Biochemist: The target is a DUF982 domain-containing protein from Phyllobacterium: MRRLRFESVTVETRHVGRYRVIASVDAAADFLAHDWPTEKGPIHLRARIACLDALENALSADEAREAFIEAAKESGILIRDDR

The starting binder is a nanobody: QVQLQESGGGLVQAGGSLRLSCAASGGTDLIMAMAWFRQAPGKAREFAAGIRLFNGRTDYEDSVKGRFTISRDNAKNTMYLQMNSLKPEDTAVYYCAAINRSTARGLWDESKFKYWGKGTQVTVSS

Structure prediction before any mutation:
């Protein structure tokens, strides 16, 4: 699967004190779908759609990154948005 | 199915302010962007202001920049348009619109918006 790279985002995982560095649309989509550590809100769903749109070249990688950050903020798991 | 309902229109004197609301219901988690379009008498409907719900970024038509502010209350599923320093040229029917997918090209193109409200009249007297 082709990865669309972006400036890294560090998030908390299900294990407290363990972090994940996300630096591509593919990795963000996978984390949103399979590894999300908390309840999924409406911003989580928007981030999944934004990642799918980016993989289809309907959205830029940076726009998908921004959507992922907003989902991480909604769930309180955002540690660092390296920029 | 997404339904949009505008409110807050009315008559106001030039220089005045008005706040439009657009309440969204049904399937709103799938909405990726919302916008206000306006149609002045005898003219085509045109983009005025928009907000991308997936990242919070806003865009404005040049003639309303600095006077209009679009915002959203996620808890109420409501979008707002604060209109300050109103001019007679702002007289139009204002439509709330929403799109359930985003695109990099022409996001604010009227033809891409799937859901529309019925419109609310704003009249600015001189």
């Amino acid at each position: 699967m082709r990865r669309l790279r972006f400036e890294s985002v560090t998030v908390e995982t299900r294990h407290v004190g363990r972090y994940r560095v996300i630096a591509s649309v593919d990795a963000a989509a996978d984390f949103l779908a399979h590894d999300w550590p908390t309840e999924k809100g409406p911003i989580h769903l928007r981030a999944r759609i934004a990642c799918l749109d980016a993989l289809e070249n309907a959205l830029s990688a940076d726009e998908a990154r921004e959507a992922f950050i907003e989902a991480a903020k909604e769930s309180g798991i955002l540690i660092r948005d390296d920029r | 199915q997404v339904q949009l309902q505008e409110s807050g229109g009315g008559l106001v004197q030039a220089g005045g302010s008005l706040r439009l609301s657009c309440a969204a219901s049904g399937g709103t988690d799938l909405i990726m962007a919302m916008a206000w379009f306006r149609q002045a008498p005898g003219k085509a409907r045109e983009f005025a202001a928009g907000i991308r719900l997936f990242n919070g970024r806003t865009d404005y038509e040049d003639s309303v920049k600095g006077r209009f502010t679009i915002s959203r209350d996620n808890a109420k599923n409501t979008m707002y348009l604060q209109m300050n320093s109103l001019k007679p040229e702002d007289t139009a029917v204002y439509y709330c619109a929403a799109i359930n997918r985003s695109t990099a090209r022409g996001l604010w193109d009227e033809s891409k918006f799937k859901y529309w409200g019925k419109g609310t009249q704003v009249t600015v007297s001189s």

How does it sit on the target?

Structural biologist: The predictions give it no settled position. All structures and binding effects here are computed estimates, still awaiting experimental confirmation. Residues are numbered sequentially along each chain, without an antibody scheme.

Biochemist: True or false: changing leucine 53 to arginine and phenylalanine 54 to tyrosine, in the binder's CDR2 loop, strengthens binding.

Structural biologist: False; predicted binding gets weaker. Neither design has a reliable pose, so contacts cannot explain why.

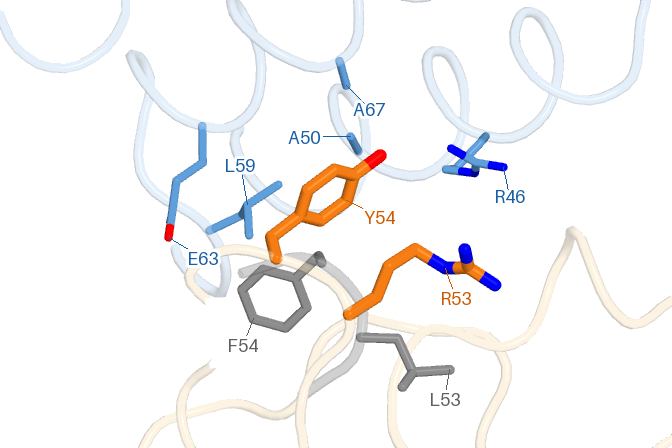
Leucine 53 to arginine and phenylalanine 54 to tyrosine, with old side chains gray, new ones orange, and target residues including Arg46 and Leu59 blue. The close-ups each come from a single predicted structure, whose polar contacts are dashed; only those that persist from model to model count as bonds in the text.

Biochemist: Will the target be bound less tightly after changing CDR2's asparagine 55 to leucine?

Structural biologist: Yes, less tightly in the prediction, with the placement still uncertain.

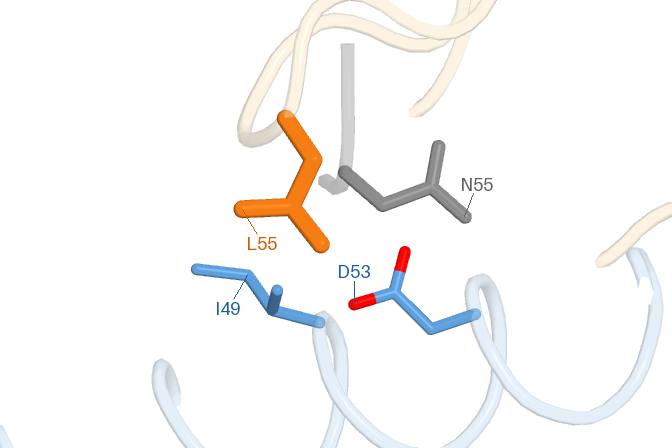
Asparagine 55 to leucine, with target Ile49 and Asp53.

Biochemist: Is binding lost with asparagine 55 to aspartate?

Structural biologist: Yes, predicted binding declines. Neither a greasy nor an acidic replacement helps, and no dependable pose offers a reason.

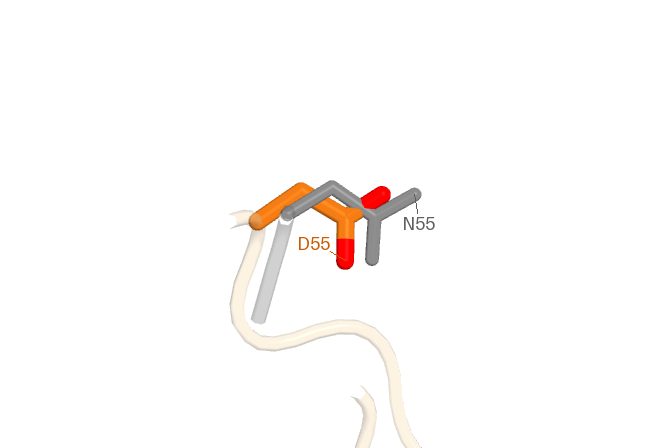
Asparagine 55 to aspartate, with no target residue close enough to draw.

Biochemist: True or false: leucine 30 to isoleucine in CDR1, with serine 102 to threonine in CDR3, strengthens binding.

Structural biologist: False; computed binding is essentially unchanged, and the pose remains unresolved.

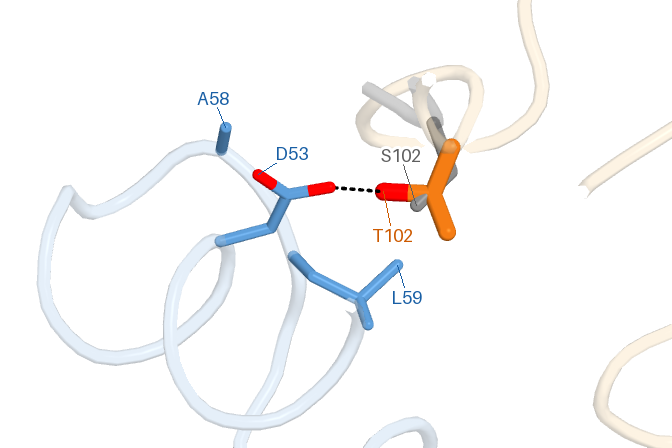
Serine 102 to threonine, with target Asp53, Ala58 and Leu59.

Biochemist: Will the target be held less tightly after CDR2's arginine 52 to glycine?

Structural biologist: Yes, less tightly as modelled, again without trustworthy contacts. The starting design remains the current lead.

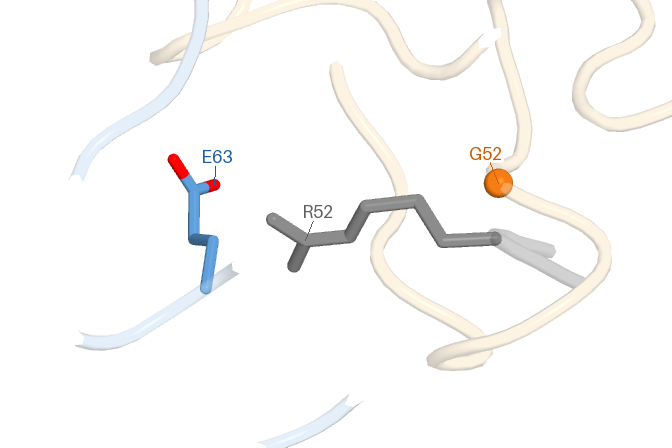
Arginine 52 to glycine, with target Glu63.

Biochemist: Is binding lost with threonine 103 to isoleucine and alanine 104 to proline, in CDR3?

Structural biologist: No, a gain is predicted, and this mutant becomes the current lead. A credible pose emerges, with Ile103 grazing target Leu59 and Pro104 brushing target Ala58, Leu59 and Glu63. Proline may stiffen the loop, but neither replacement can be credited alone.

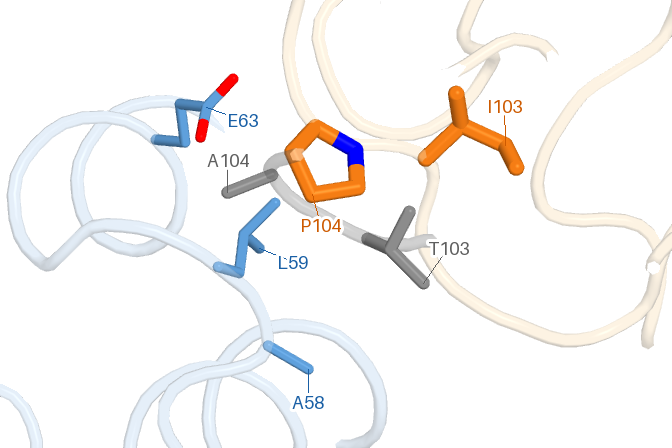
Threonine 103 to isoleucine and alanine 104 to proline, with target Ala58, Leu59 and Glu63.

Biochemist: Binder Phe54 rests against target Leu59 and Ala67. True or false: phenylalanine 54 to valine strengthens binding.

Structural biologist: True, predicted binding improves greatly, making this the current lead. Val54 nestles against the target's helical residues Arg46 and Ala67. Binder Asn55 trades a hydrogen bond to target Glu66 for packing against Glu70, and binder Pro104 settles onto target Leu59. Binder Arg105 gains a salt bridge to target Glu66, while binder Arg52 loses one to Glu63. The smaller side chain probably lets both loops seat better.

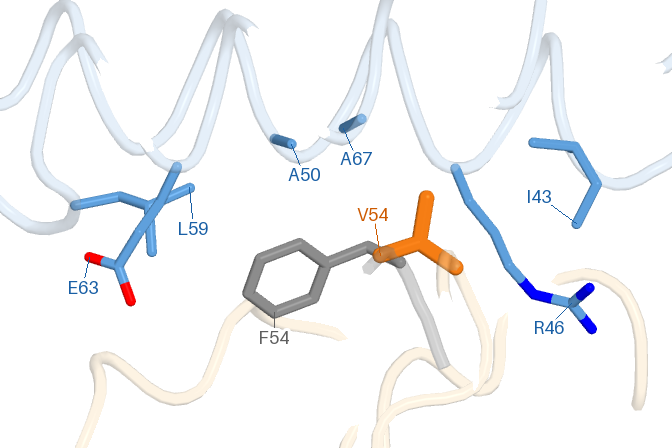
Phenylalanine 54 to valine, with target Arg46, Leu59 and Ala67.

Biochemist: CDR1's Met32 lies against target Arg46, Ile49 and Ala50. Binder Ser102 hydrogen-bonds to target Asp53 and touches Leu59. Will the target be bound less tightly after methionine 32 to glutamine and serine 102 to threonine?

Structural biologist: Yes, far less tightly in the prediction, and the pose becomes uncertain. Glutamine may be too polar for that patch, or threonine may crowd its neighbours; this mutant cannot separate the two.

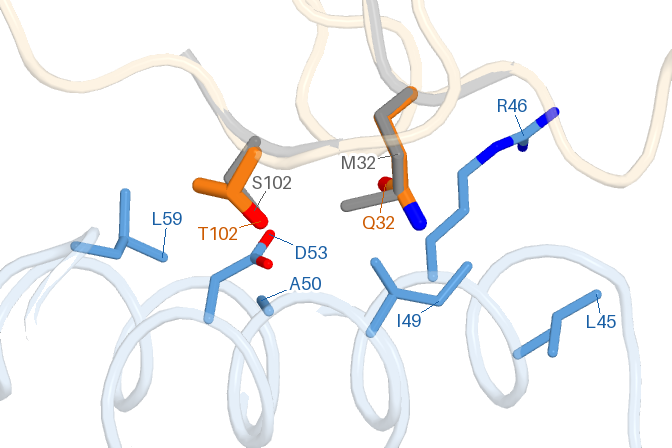
Methionine 32 to glutamine and serine 102 to threonine, with target Arg46, Ile49, Asp53 and Leu59.

Biochemist: CDR3's Ile99 and Leu107 make no consistent contact with the target. Is binding lost with isoleucine 99 to alanine and leucine 107 to isoleucine?

Structural biologist: No, modelled binding improves, and both join the current lead. Neither new residue steadily touches the target, but binder Arg105 gains a salt bridge to target Glu63. The pair may act indirectly, by adjusting the loop's shape.

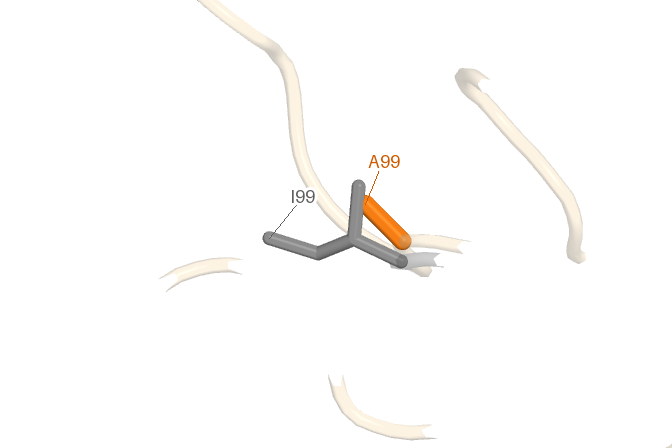
Isoleucine 99 to alanine, with no target residue close enough to draw.

Biochemist: Binder Val54 contacts target Arg46 and Ala67. True or false: valine 54 to threonine strengthens binding.

Structural biologist: False; predicted binding gets much weaker. Thr54 keeps only the contact with target Ala67, and binder Asn55 no longer packs against target Glu70. Threonine has nearly valine's shape, so its hydroxyl is the likely problem.

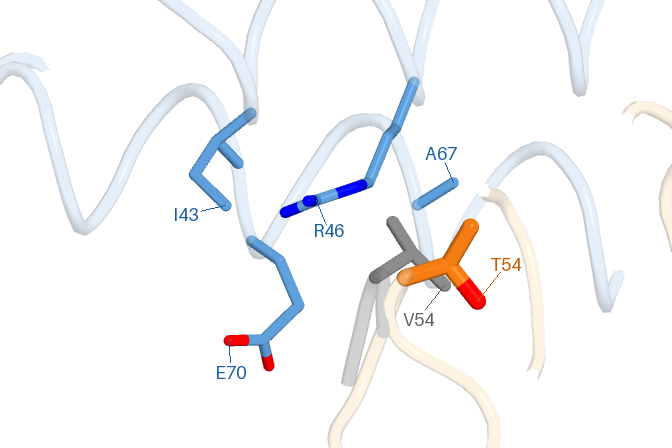
Valine 54 to threonine, with target Arg46, Ala67 and Glu70.

Biochemist: Binder Met32 covers target Arg46, Ile49 and Ala50. Will the target be held less tightly after methionine 32 to aspartate?

Structural biologist: Yes, far less tightly as computed, with no convincing pose left. Despite the nearby arginine, a short, charged side chain probably cannot replace methionine's nonpolar packing.

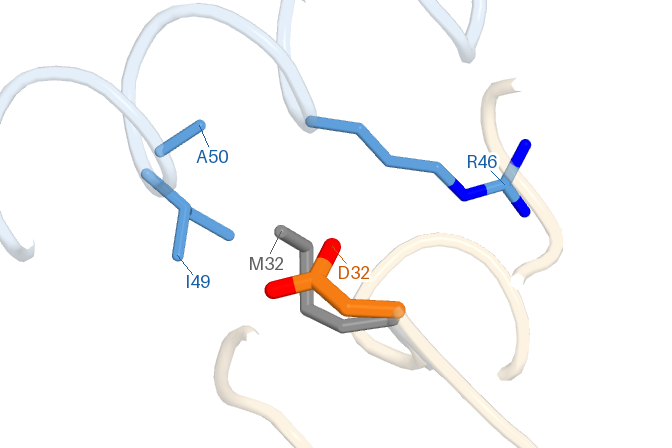
Methionine 32 to aspartate, with target Arg46, Ile49 and Ala50.

Biochemist: CDR1's Asp29 just skims target Leu45 and Arg46. Is binding lost with aspartate 29 to glutamine?

Structural biologist: No, it's predicted to be preserved. Gln29 leans on target Leu45, apparently for little net benefit, so the current lead keeps aspartate.

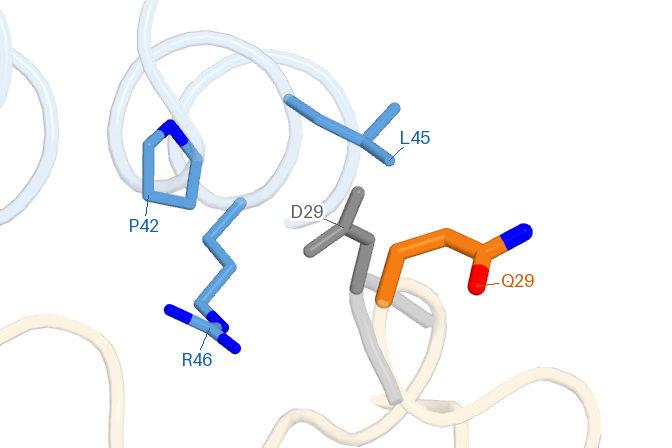
Aspartate 29 to glutamine, with target Pro42, Leu45 and Arg46.

Biochemist: Binder Ser102 hydrogen-bonds to target Asp53 through both backbone and side chain, and fits against Asp53 and Leu59. True or false: serine 102 to glycine strengthens binding.

Structural biologist: False; expected binding gets much weaker. Gly102 retains only the backbone bond, and binder Arg105 loses its bridge to target Glu63. Serine's side chain likely anchors the loop, which glycine may also loosen.

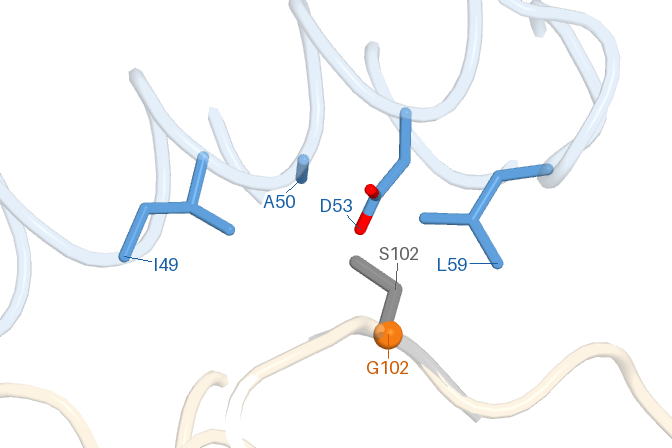
Serine 102 to glycine, with target Asp53 and Leu59.

Biochemist: In CDR3, Arg101 forms salt bridges with target Asp53 and Glu56, and Pro104 sits on target Leu59. Will the target be bound less tightly after arginine 101 to serine and proline 104 to glycine?

Structural biologist: Yes, far less tightly in the model. Ser101 scarcely reaches target Asp53, and Gly104 only grazes target Leu59 and Glu63. Lost charge pairing, lost packing and added flexibility could each contribute.

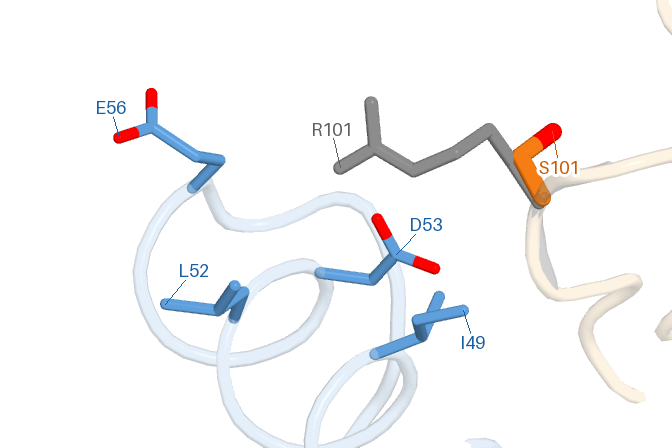
Arginine 101 to serine, with target Asp53 and Glu56.

Biochemist: Binder Ile103 lightly touches target Leu59 and Glu63, beside Pro104's contact with that leucine. Is binding lost with isoleucine 103 to leucine and proline 104 to arginine?

Structural biologist: Yes, predicted binding declines sharply. Leu103 keeps the faint contacts, while Arg104 hydrogen-bonds to the backbone of target Asn57 and lies along Ala58 and Leu59. However, binder Arg105 loses its bridge to target Glu63. The new contacts may not compensate for an altered loop shape.

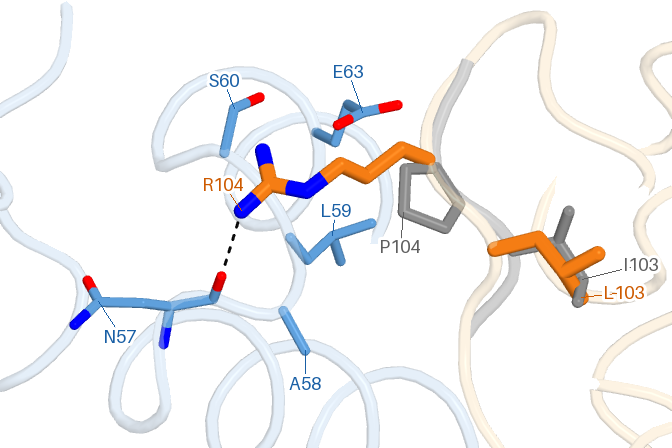
Isoleucine 103 to leucine and proline 104 to arginine, with target Asn57, Ala58, Leu59 and Glu63.

Biochemist: Back to binder Val54, against target Arg46 and Ala67. True or false: valine 54 to serine strengthens binding.

Structural biologist: False; computed binding gets much weaker, and the binder cannot be placed reliably. As with threonine, a polar side chain seems ill suited here.

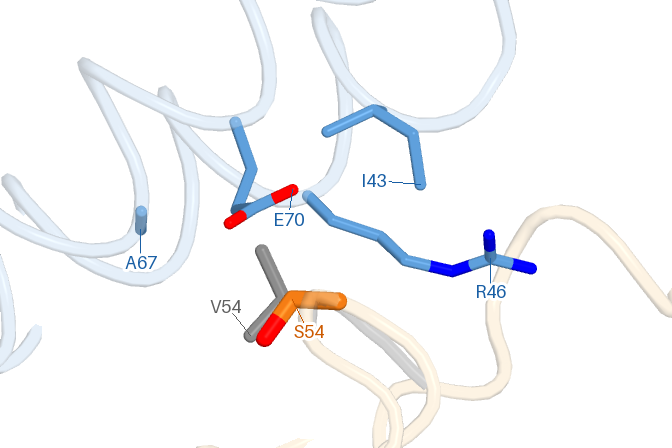
Valine 54 to serine, with target Ile43, Arg46 and Ala67.

Biochemist: Binder Pro104 rests on Leu59 in a target loop. Will the target be held less tightly after proline 104 to leucine?

Structural biologist: Yes, far less tightly by prediction, without a settled pose. Leucine is also nonpolar, which suggests that proline's compact ring or backbone constraint is what matters.

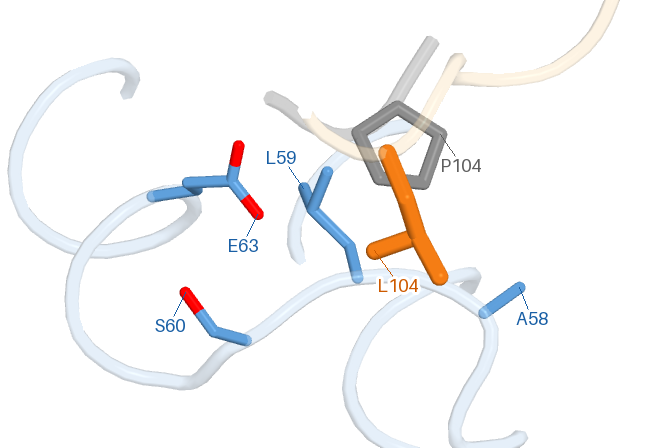
Proline 104 to leucine, with target Ala58, Leu59 and Glu63.

Biochemist: Which design comes out best overall?

Structural biologist: The one combining phenylalanine 54 to valine, isoleucine 99 to alanine, threonine 103 to isoleucine, alanine 104 to proline and leucine 107 to isoleucine. It has a confidently modelled interface and is predicted to bind far better than the start: QVQLQESGGGLVQAGGSLRLSCAASGGTDLIMAMAWFRQAPGKAREFAAGIRLVNGRTDYEDSVKGRFTISRDNAKNTMYLQMNSLKPEDTAVYYCAAANRSIPRGIWDESKFKYWGKGTQVTVSS

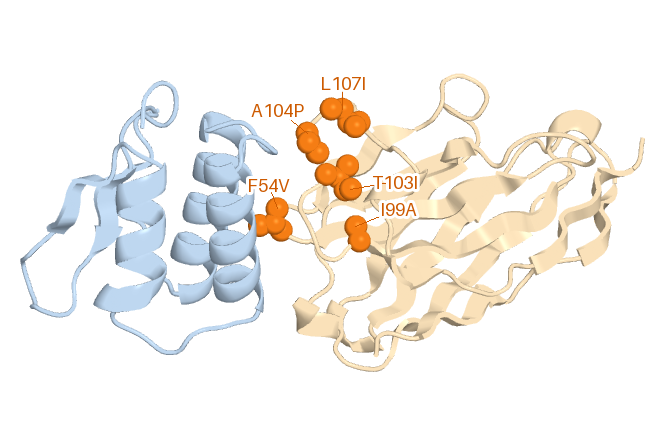
The whole final complex, with the target pale blue, the binder pale orange, and side chains differing from the start as orange spheres.

Biochemist: So what does this target want from a binder?

Structural biologist: The predictions favor snug nonpolar packing and positive charges facing a largely helical, acidic surface. For packing, they favor the binder's methionine at 32 against target Arg46, Ile49 and Ala50, a compact valine at 54 against target Arg46 and Ala67, and proline at 104 on target Leu59.

Among the polar contacts, binder Ser102 hydrogen-bonds to target Asp53, and binder Asn55 to target Glu66. The binder's arginines pair with the target's acids: Arg101 with Asp53 and Glu56, Arg105 with Asp62, Glu63 and Glu66, and Arg57 with Glu66. None of these arginines is changed alone, so their individual worth is inferred.

The predictions argue against aromatic bulk or a hydroxyl at binder position 54, aspartate at 32, glycine at 102, and giving up proline at 104, even for a side chain that touches more of the target.